The target is an acyl carrier protein from an unclassified Candidatus Accumulibacter.

Target sequence: MNELFALIAAALKLPPSAIEPGTSMKNTPAWDSLAHMELIIGIEDRYQVILDADEIADMSSVASIITQLAKRGLVDDAA

Starting nanobody (VHH), numbered sequentially along the chain: QVQLVESGGGPVEAGGSLRLSCAASGRTFSTEVIAWFRQAPGKEREFLSVLLWVLDKPSIADSVKGRFTMSRDPAKITVYLQMNGLKPEDTAVYYCAAARFSREVLRNWNSSLGDWGQGTQVTVSS

All structures and outcomes here come from computed predictions, with nothing measured at the bench.

## p.Leu51Tyr

The first variant, p.Leu51Tyr, replaced a CDR2 leucine that only grazed target Ser33. It was predicted to bind more loosely than the starting design, which remained the incumbent. No reliable pose emerged. With so little contact to lose, the larger ring may instead have disturbed the loop's own shape.

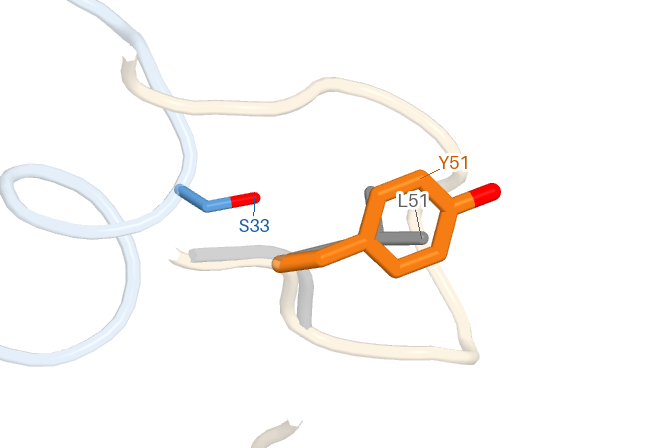
The p.Leu51Tyr site beside target Ser33, with the old side chain in gray, the new one in orange and the target in blue. In every panel, a dashed line is a polar contact in that particular model; the text goes by what most predictions agree on, which may be fewer bonds.

## p.Val54Tyr

The CDR2 valine replaced in p.Val54Tyr rested against target Ala57. The mutation had no appreciable effect on predicted binding and was not kept. Tyrosine hydrogen-bonded to target His36 and covered Ile56 as well as Ala57. Meanwhile the binder lost packing against target Ala53, Ile41 and Glu38, which may have cancelled the gain.

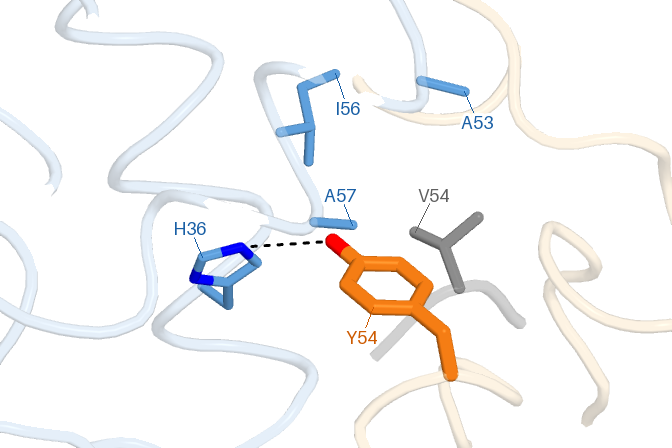
The p.Val54Tyr site with target His36, Ala53, Ile56 and Ala57.

## p.Val50Ala/p.Leu52Gly

In CDR2, p.Val50Ala/p.Leu52Gly trimmed a valine touching target Leu34 and a leucine that lay on target Met37 and bonded to Ser33 through its backbone. The computed outcome was essentially flat, so the incumbent stayed. Alanine still reached Leu34, and glycine lost Met37 but kept the hydrogen bond, which needs no side chain. Bulk here seemed dispensable.

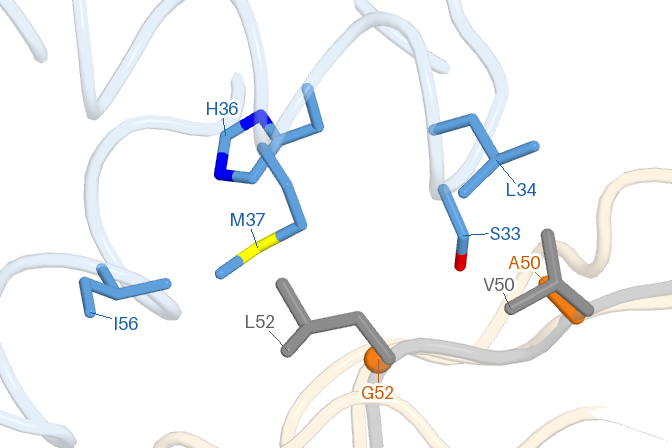
The p.Val50Ala/p.Leu52Gly sites with target Ser33, Leu34, His36, Met37 and Ile56.

## p.Ser59Asp

Before p.Ser59Asp, this CDR2 serine nestled against target Asp32 and Leu34, hydrogen-bonding to Asp32 and the backbone of Ser33 and Leu34. Relative to the incumbent, the modelled interaction became weaker. The aspartate lost those bonds and put a negative charge beside Asp32. Repulsion was the likely cause, and binder Leu52 and Lys57 also lost hydrogen bonds nearby.

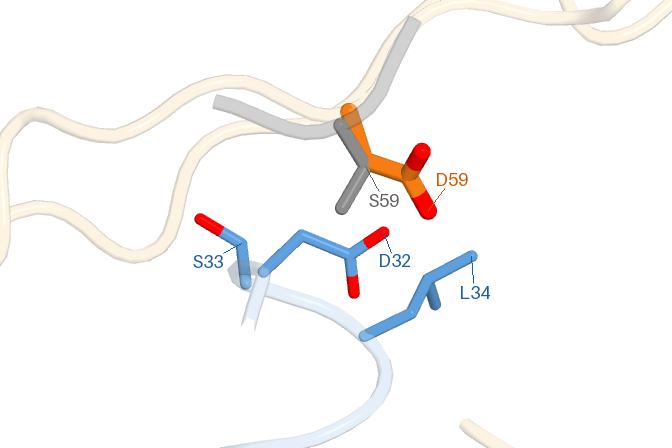
The p.Ser59Asp site with target Asp32, Ser33 and Leu34.

## p.Pro58Lys/p.Ser59His

The variant p.Pro58Lys/p.Ser59His changed that same serine and the preceding proline, which brushed target Asp32 and Ser33. It was predicted to be a far weaker binder than the incumbent and could not be placed with confidence. Proline restricts the backbone, so its removal may have loosened CDR2, although this pair alone could not separate the two mutations.

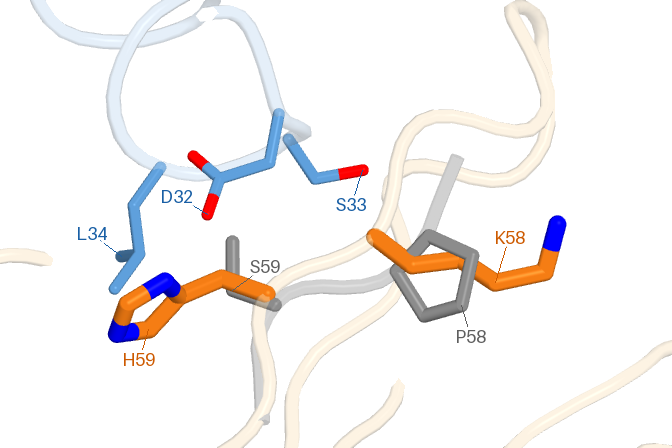
The p.Pro58Lys/p.Ser59His variant laid onto the earlier design's pose, with target Asp32, Ser33 and Leu34.

## p.Leu52Ile/p.Lys57Arg

In p.Leu52Ile/p.Lys57Arg, the leucine over target Met37 changed along with a CDR2 lysine. That lysine hydrogen-bonded to the backbone of target Met25, Thr28 and Trp31, while its own backbone bonded to Ser33. Predicted binding stayed about level, and neither mutation was kept. Arginine made similar bonds, with target Pro29 replacing Trp31, and isoleucine retained Met37. A long, positive hydrogen-bond donor apparently suited this loop in either form.

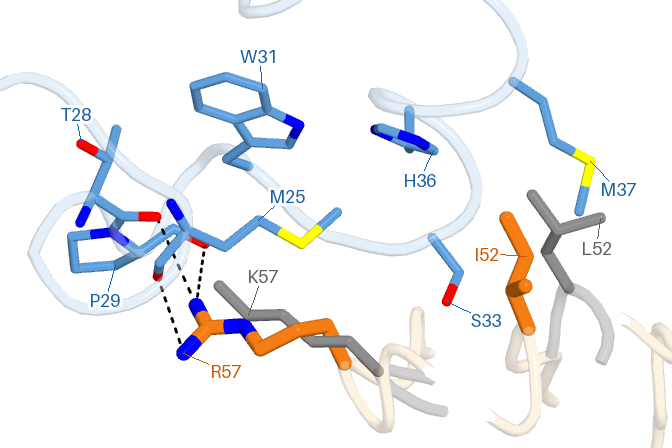
The p.Leu52Ile/p.Lys57Arg sites with target Met25, Thr28, Pro29, Trp31, Ser33, His36 and Met37.

## p.Val50Pro/p.Lys57Ile

With p.Val50Pro/p.Lys57Ile, the binder gave up the valine on target Leu34 and the lysine engaging the target's loop. The variant was expected to bind more loosely than the incumbent, and its pose was uncertain. An isoleucine side chain cannot donate hydrogen bonds, and proline could have distorted the binder's strand; either might have been responsible.

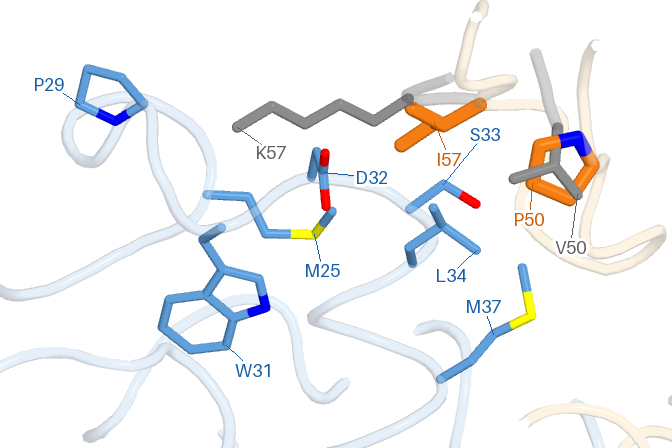
The p.Val50Pro/p.Lys57Ile sites with target Met25, Pro29, Trp31, Asp32, Ser33, Leu34 and Met37.

## p.Ser30Phe/p.Leu51Lys/p.Ser59Asp

The variant p.Ser30Phe/p.Leu51Lys/p.Ser59Asp altered a CDR1 serine skimming target Ala53, the leucine near target Ser33 and the serine bonded to target Asp32. Together the mutations greatly weakened predicted binding, leaving no dependable pose. The aspartate and a replacement of binder Leu51 had each been unfavorable alone, so their penalties plausibly combined. The phenylalanine's part was unknown.

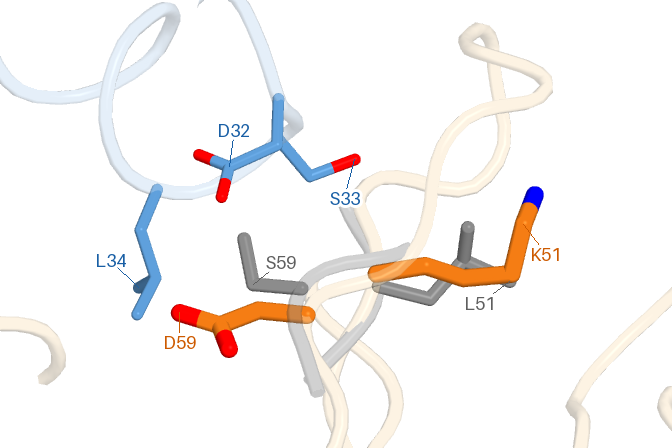
The p.Ser59Asp and p.Leu51Lys sites with target Asp32, Ser33 and Leu34.

## p.Ser59His

The single mutation p.Ser59His replaced the serine lying against target Asp32 and Leu34. The computed outcome was positive for binding, and this variant became the incumbent. Histidine kept the bond to Asp32 and touched both residues, though it lost serine's bonds to the target backbone. Its ring may have covered Leu34 better while offering the carboxylate a donor. This also implicated p.Pro58Lys in the earlier pair's decline.

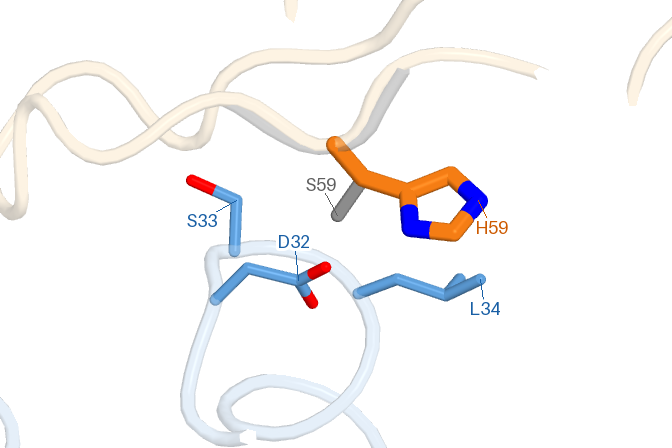
The p.Ser59His site with target Asp32, Ser33 and Leu34.

## p.Thr31Trp

In CDR1, p.Thr31Trp enlarged a threonine that sat against target Ala53. The predicted interaction was weaker than the incumbent's. Tryptophan touched both Ala53 and Ala57 of the target, so the contacts did not explain the loss. The indole may have been too bulky for this helical surface.

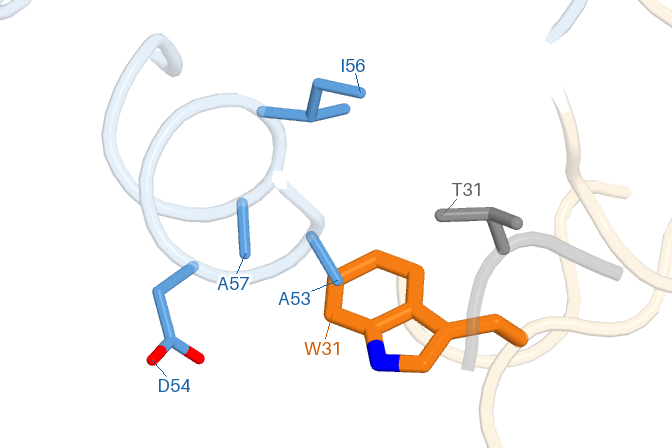
The p.Thr31Trp site with target Ala53, Asp54, Ile56 and Ala57.

## p.Thr31Val/p.His59Asn

The pair p.Thr31Val/p.His59Asn changed the threonine on target Ala53 and the histidine at target Asp32 and Leu34. Set against the incumbent, it was modelled as a weaker binder. Both new residues kept their predecessors' partners, including the bond to Asp32, leaving no obvious cause. Losing either the ring or the threonine hydroxyl could have mattered.

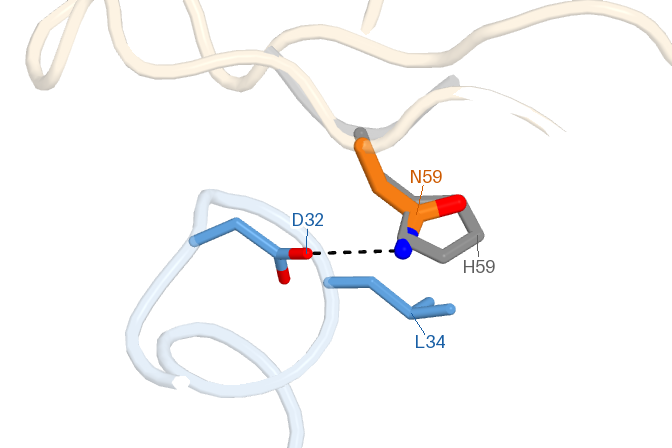
The p.His59Asn site with target Asp32 and Leu34.

## p.Phe101Leu/p.Arg103Lys

In CDR3, p.Phe101Leu/p.Arg103Lys replaced a phenylalanine lying across target Met37, Ile40, Ile41 and Ile56, and an arginine that touched Ile41 and formed a salt bridge with target Asp45. Predicted binding rose, and both mutations entered the incumbent. Leucine held all but Ile56, and lysine preserved the arginine's contacts. Binder Leu52 and Trp109 gained packing on Met37, suggesting that slimmer side chains let the surfaces settle together, though neither mutation was isolated.

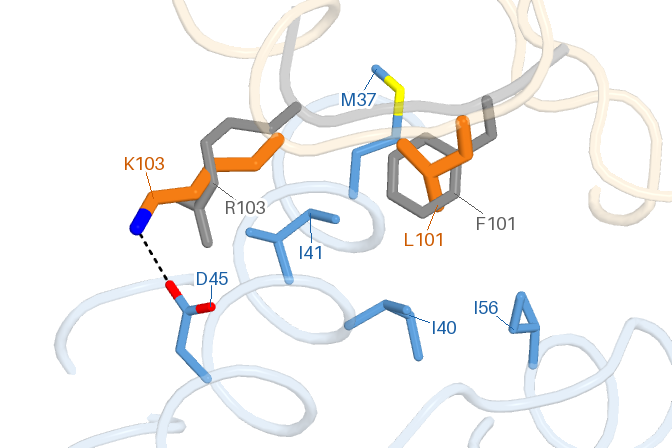
The p.Phe101Leu/p.Arg103Lys sites with target Met37, Ile40, Ile41, Asp45 and Ile56.

## p.Val54Ala/p.Leu101Tyr/p.Lys103Arg

The variant p.Val54Ala/p.Leu101Tyr/p.Lys103Arg changed those two CDR3 residues, at the target's hydrophobic patch and Asp45, plus the valine now touching target Ile56 and Ala57. It was predicted to bind more loosely than the incumbent. Tyrosine added a bond to the Ile41 backbone and arginine kept the salt bridge, but alanine scarcely reached Ala57, and binder Leu52 lost Met37. Thinner packing in CDR2, renewed bulk in CDR3, or both probably outweighed the new bond.

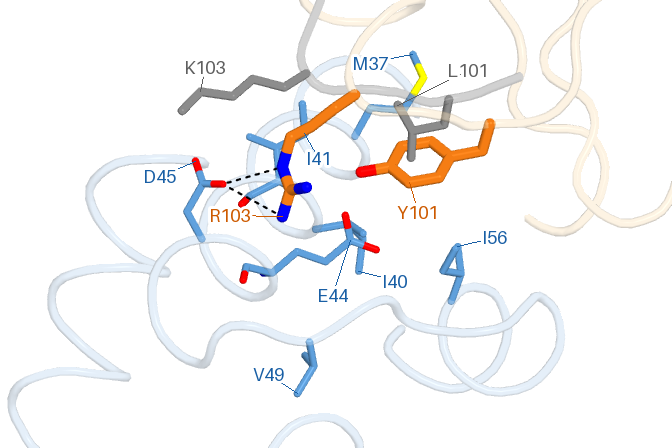
The p.Leu101Tyr and p.Lys103Arg sites with target Met37, Ile40, Ile41, Glu44, Asp45, Val49 and Ile56.

## p.Leu55Phe/p.Asn108His

In p.Leu55Phe/p.Asn108His, the CDR2 leucine had touched target Met25 and His36, whereas the CDR3 asparagine had no persistent partner on the target. The pair improved predicted binding and was carried forward. Phenylalanine kept both contacts and spread onto target Trp31, Asp32 and Ser33, while histidine made no lasting contact. A broad ring filling the space between loop and helix was the likelier explanation, but it was not tested alone.

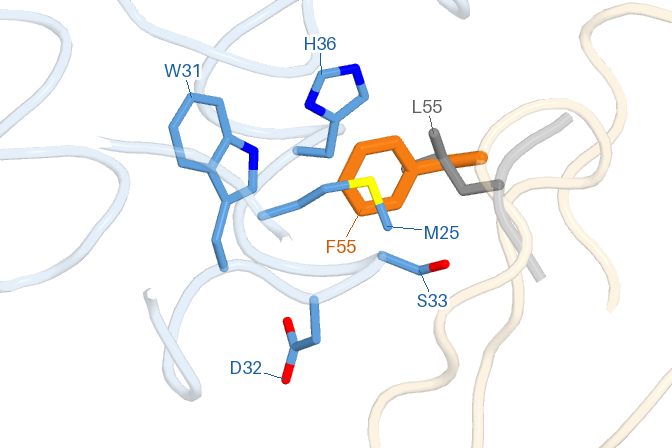
The p.Leu55Phe site with target Met25, Trp31, Asp32, Ser33 and His36.

## p.Val33Phe/p.Asn110Gly/p.Gly114Phe

The variant p.Val33Phe/p.Asn110Gly/p.Gly114Phe altered a CDR1 valine on target Met37 and two CDR3 residues that did not consistently touch the target. The computed outcome was favorable, making this the incumbent. Binder Phe33 lay on Met37, whose flexible thioether side chain generally suits aromatic rings, and the binder gained packing on target Ser33, Leu34 and Ile56. The CDR3 replacements still made no stable contact but might have reshaped their loop, so the credit could not be divided.

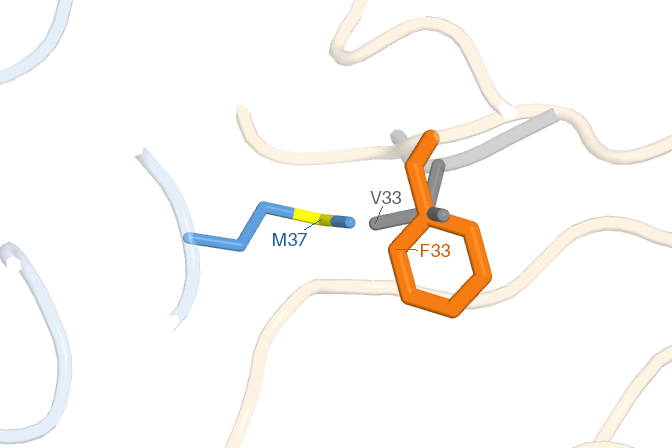
The p.Val33Phe site with target Met37.

## p.Val54Met/p.Lys57Asn

With p.Val54Met/p.Lys57Asn, the binder changed the valine on target Ile56 and Ala57 and the lysine bonded to the target's loop backbone. The modelled interaction was weaker than the incumbent's. Methionine added target Ala53, but asparagine, while bonding to target Trp31 and Ser33, no longer reached Met25 or Thr28. Binder Phe55 also slipped off Trp31 and Asp32. The shorter donor seemed the more probable cause.

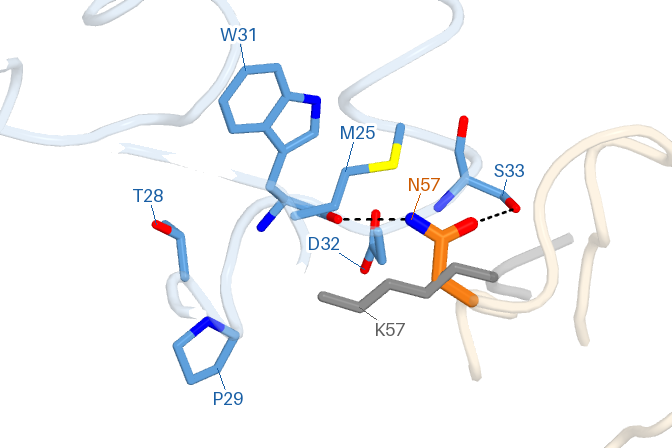
The p.Lys57Asn site with target Met25, Thr28, Pro29, Trp31, Asp32 and Ser33.

## p.Val54Ser/p.Lys103Phe/p.Leu106Phe

The variant p.Val54Ser/p.Lys103Phe/p.Leu106Phe replaced that valine, the lysine paired with target Asp45, and a CDR3 leucine on target Met37, Glu38 and Ile41. It was predicted to be a much weaker binder than the incumbent. Serine lost stable contact with the target, and binder Phe103 touched Ile41 but could form no salt bridge. Binder Phe106 added target Leu34, apparently too little to offset those losses.

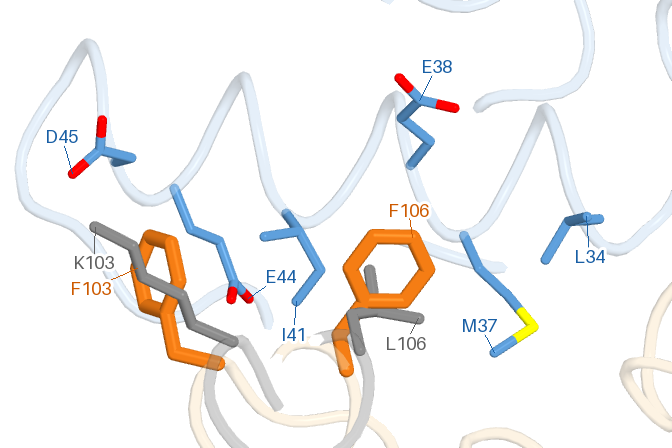
The p.Leu106Phe and p.Lys103Phe sites with target Leu34, Met37, Glu38, Ile41, Glu44 and Asp45.

## p.Lys57Ser/p.Pro58Asn/p.Lys103Arg

In p.Lys57Ser/p.Pro58Asn/p.Lys103Arg, the mutations fell on the loop-binding lysine, the proline skirting target Asp32 and Ser33, and the lysine at target Asp45. Predicted binding dropped sharply from the incumbent's. Arginine maintained the salt bridge and asparagine stayed peripheral, but serine bonded only to the Ser33 backbone. Losing the lysine's reach into the loop, perhaps with the proline's rigidity, was the likely reason.

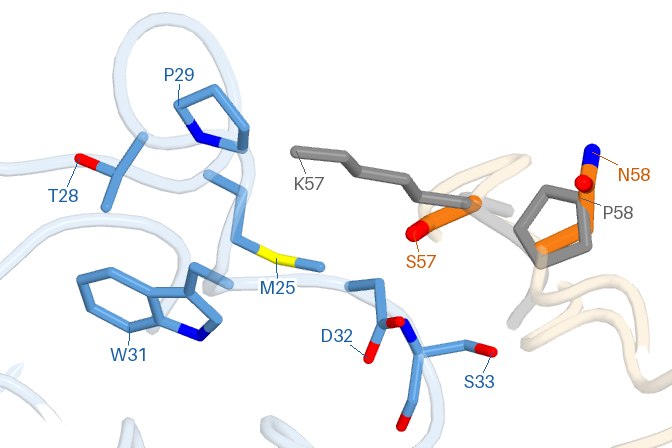
The p.Lys57Ser and p.Pro58Asn sites with target Met25, Thr28, Pro29, Trp31, Asp32 and Ser33.

## The resulting design

The best design carried p.Val33Phe/p.Leu55Phe/p.Ser59His/p.Phe101Leu/p.Arg103Lys/p.Asn108His/p.Asn110Gly/p.Gly114Phe. It was predicted to bind far better than the starting nanobody, with a confidently modelled interface.

Final sequence: QVQLVESGGGPVEAGGSLRLSCAASGRTFSTEFIAWFRQAPGKEREFLSVLLWVFDKPHIADSVKGRFTMSRDPAKITVYLQMNGLKPEDTAVYYCAAARLSKEVLRHWGSSLFDWGQGTQVTVSS

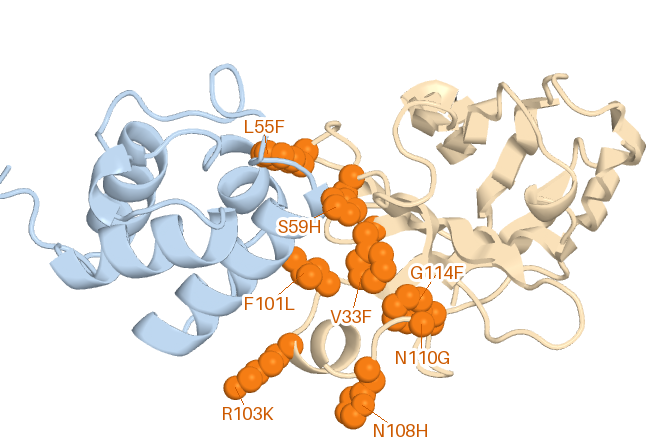
The whole final complex, with the target in pale blue, the binder in pale orange and side chains that differ from the start as orange spheres.

## What this target wants

At the target's loop from Met25 to Asp32, the predictions favored a long, positive donor at binder position 57, lysine or arginine, with aromatic Phe55 beside it and a backbone bond from position 52 to target Ser33. Histidine at binder position 59, facing target Asp32 and Leu34, was the only improvement traced to a single mutation.

On the helical face, they favored hydrophobic cover: binder Phe33, Leu101, Leu106 and Trp109 around target Met37, Ile40 and Ile41, and Val54 on target Ile56 and Ala57. A positive residue at binder position 103 paired with target Asp45, and the preferred combination had lysine there with Leu101.

The predictions argued against an acid facing target Asp32, tryptophan at binder position 31, and replacing binder Leu51 or Pro58, however slight their contacts. They also disfavored variants that shortened binder Lys57, shrank Val54 or removed the charge at position 103, although those changes always came with others. Extra contacts alone did not reliably improve predicted binding.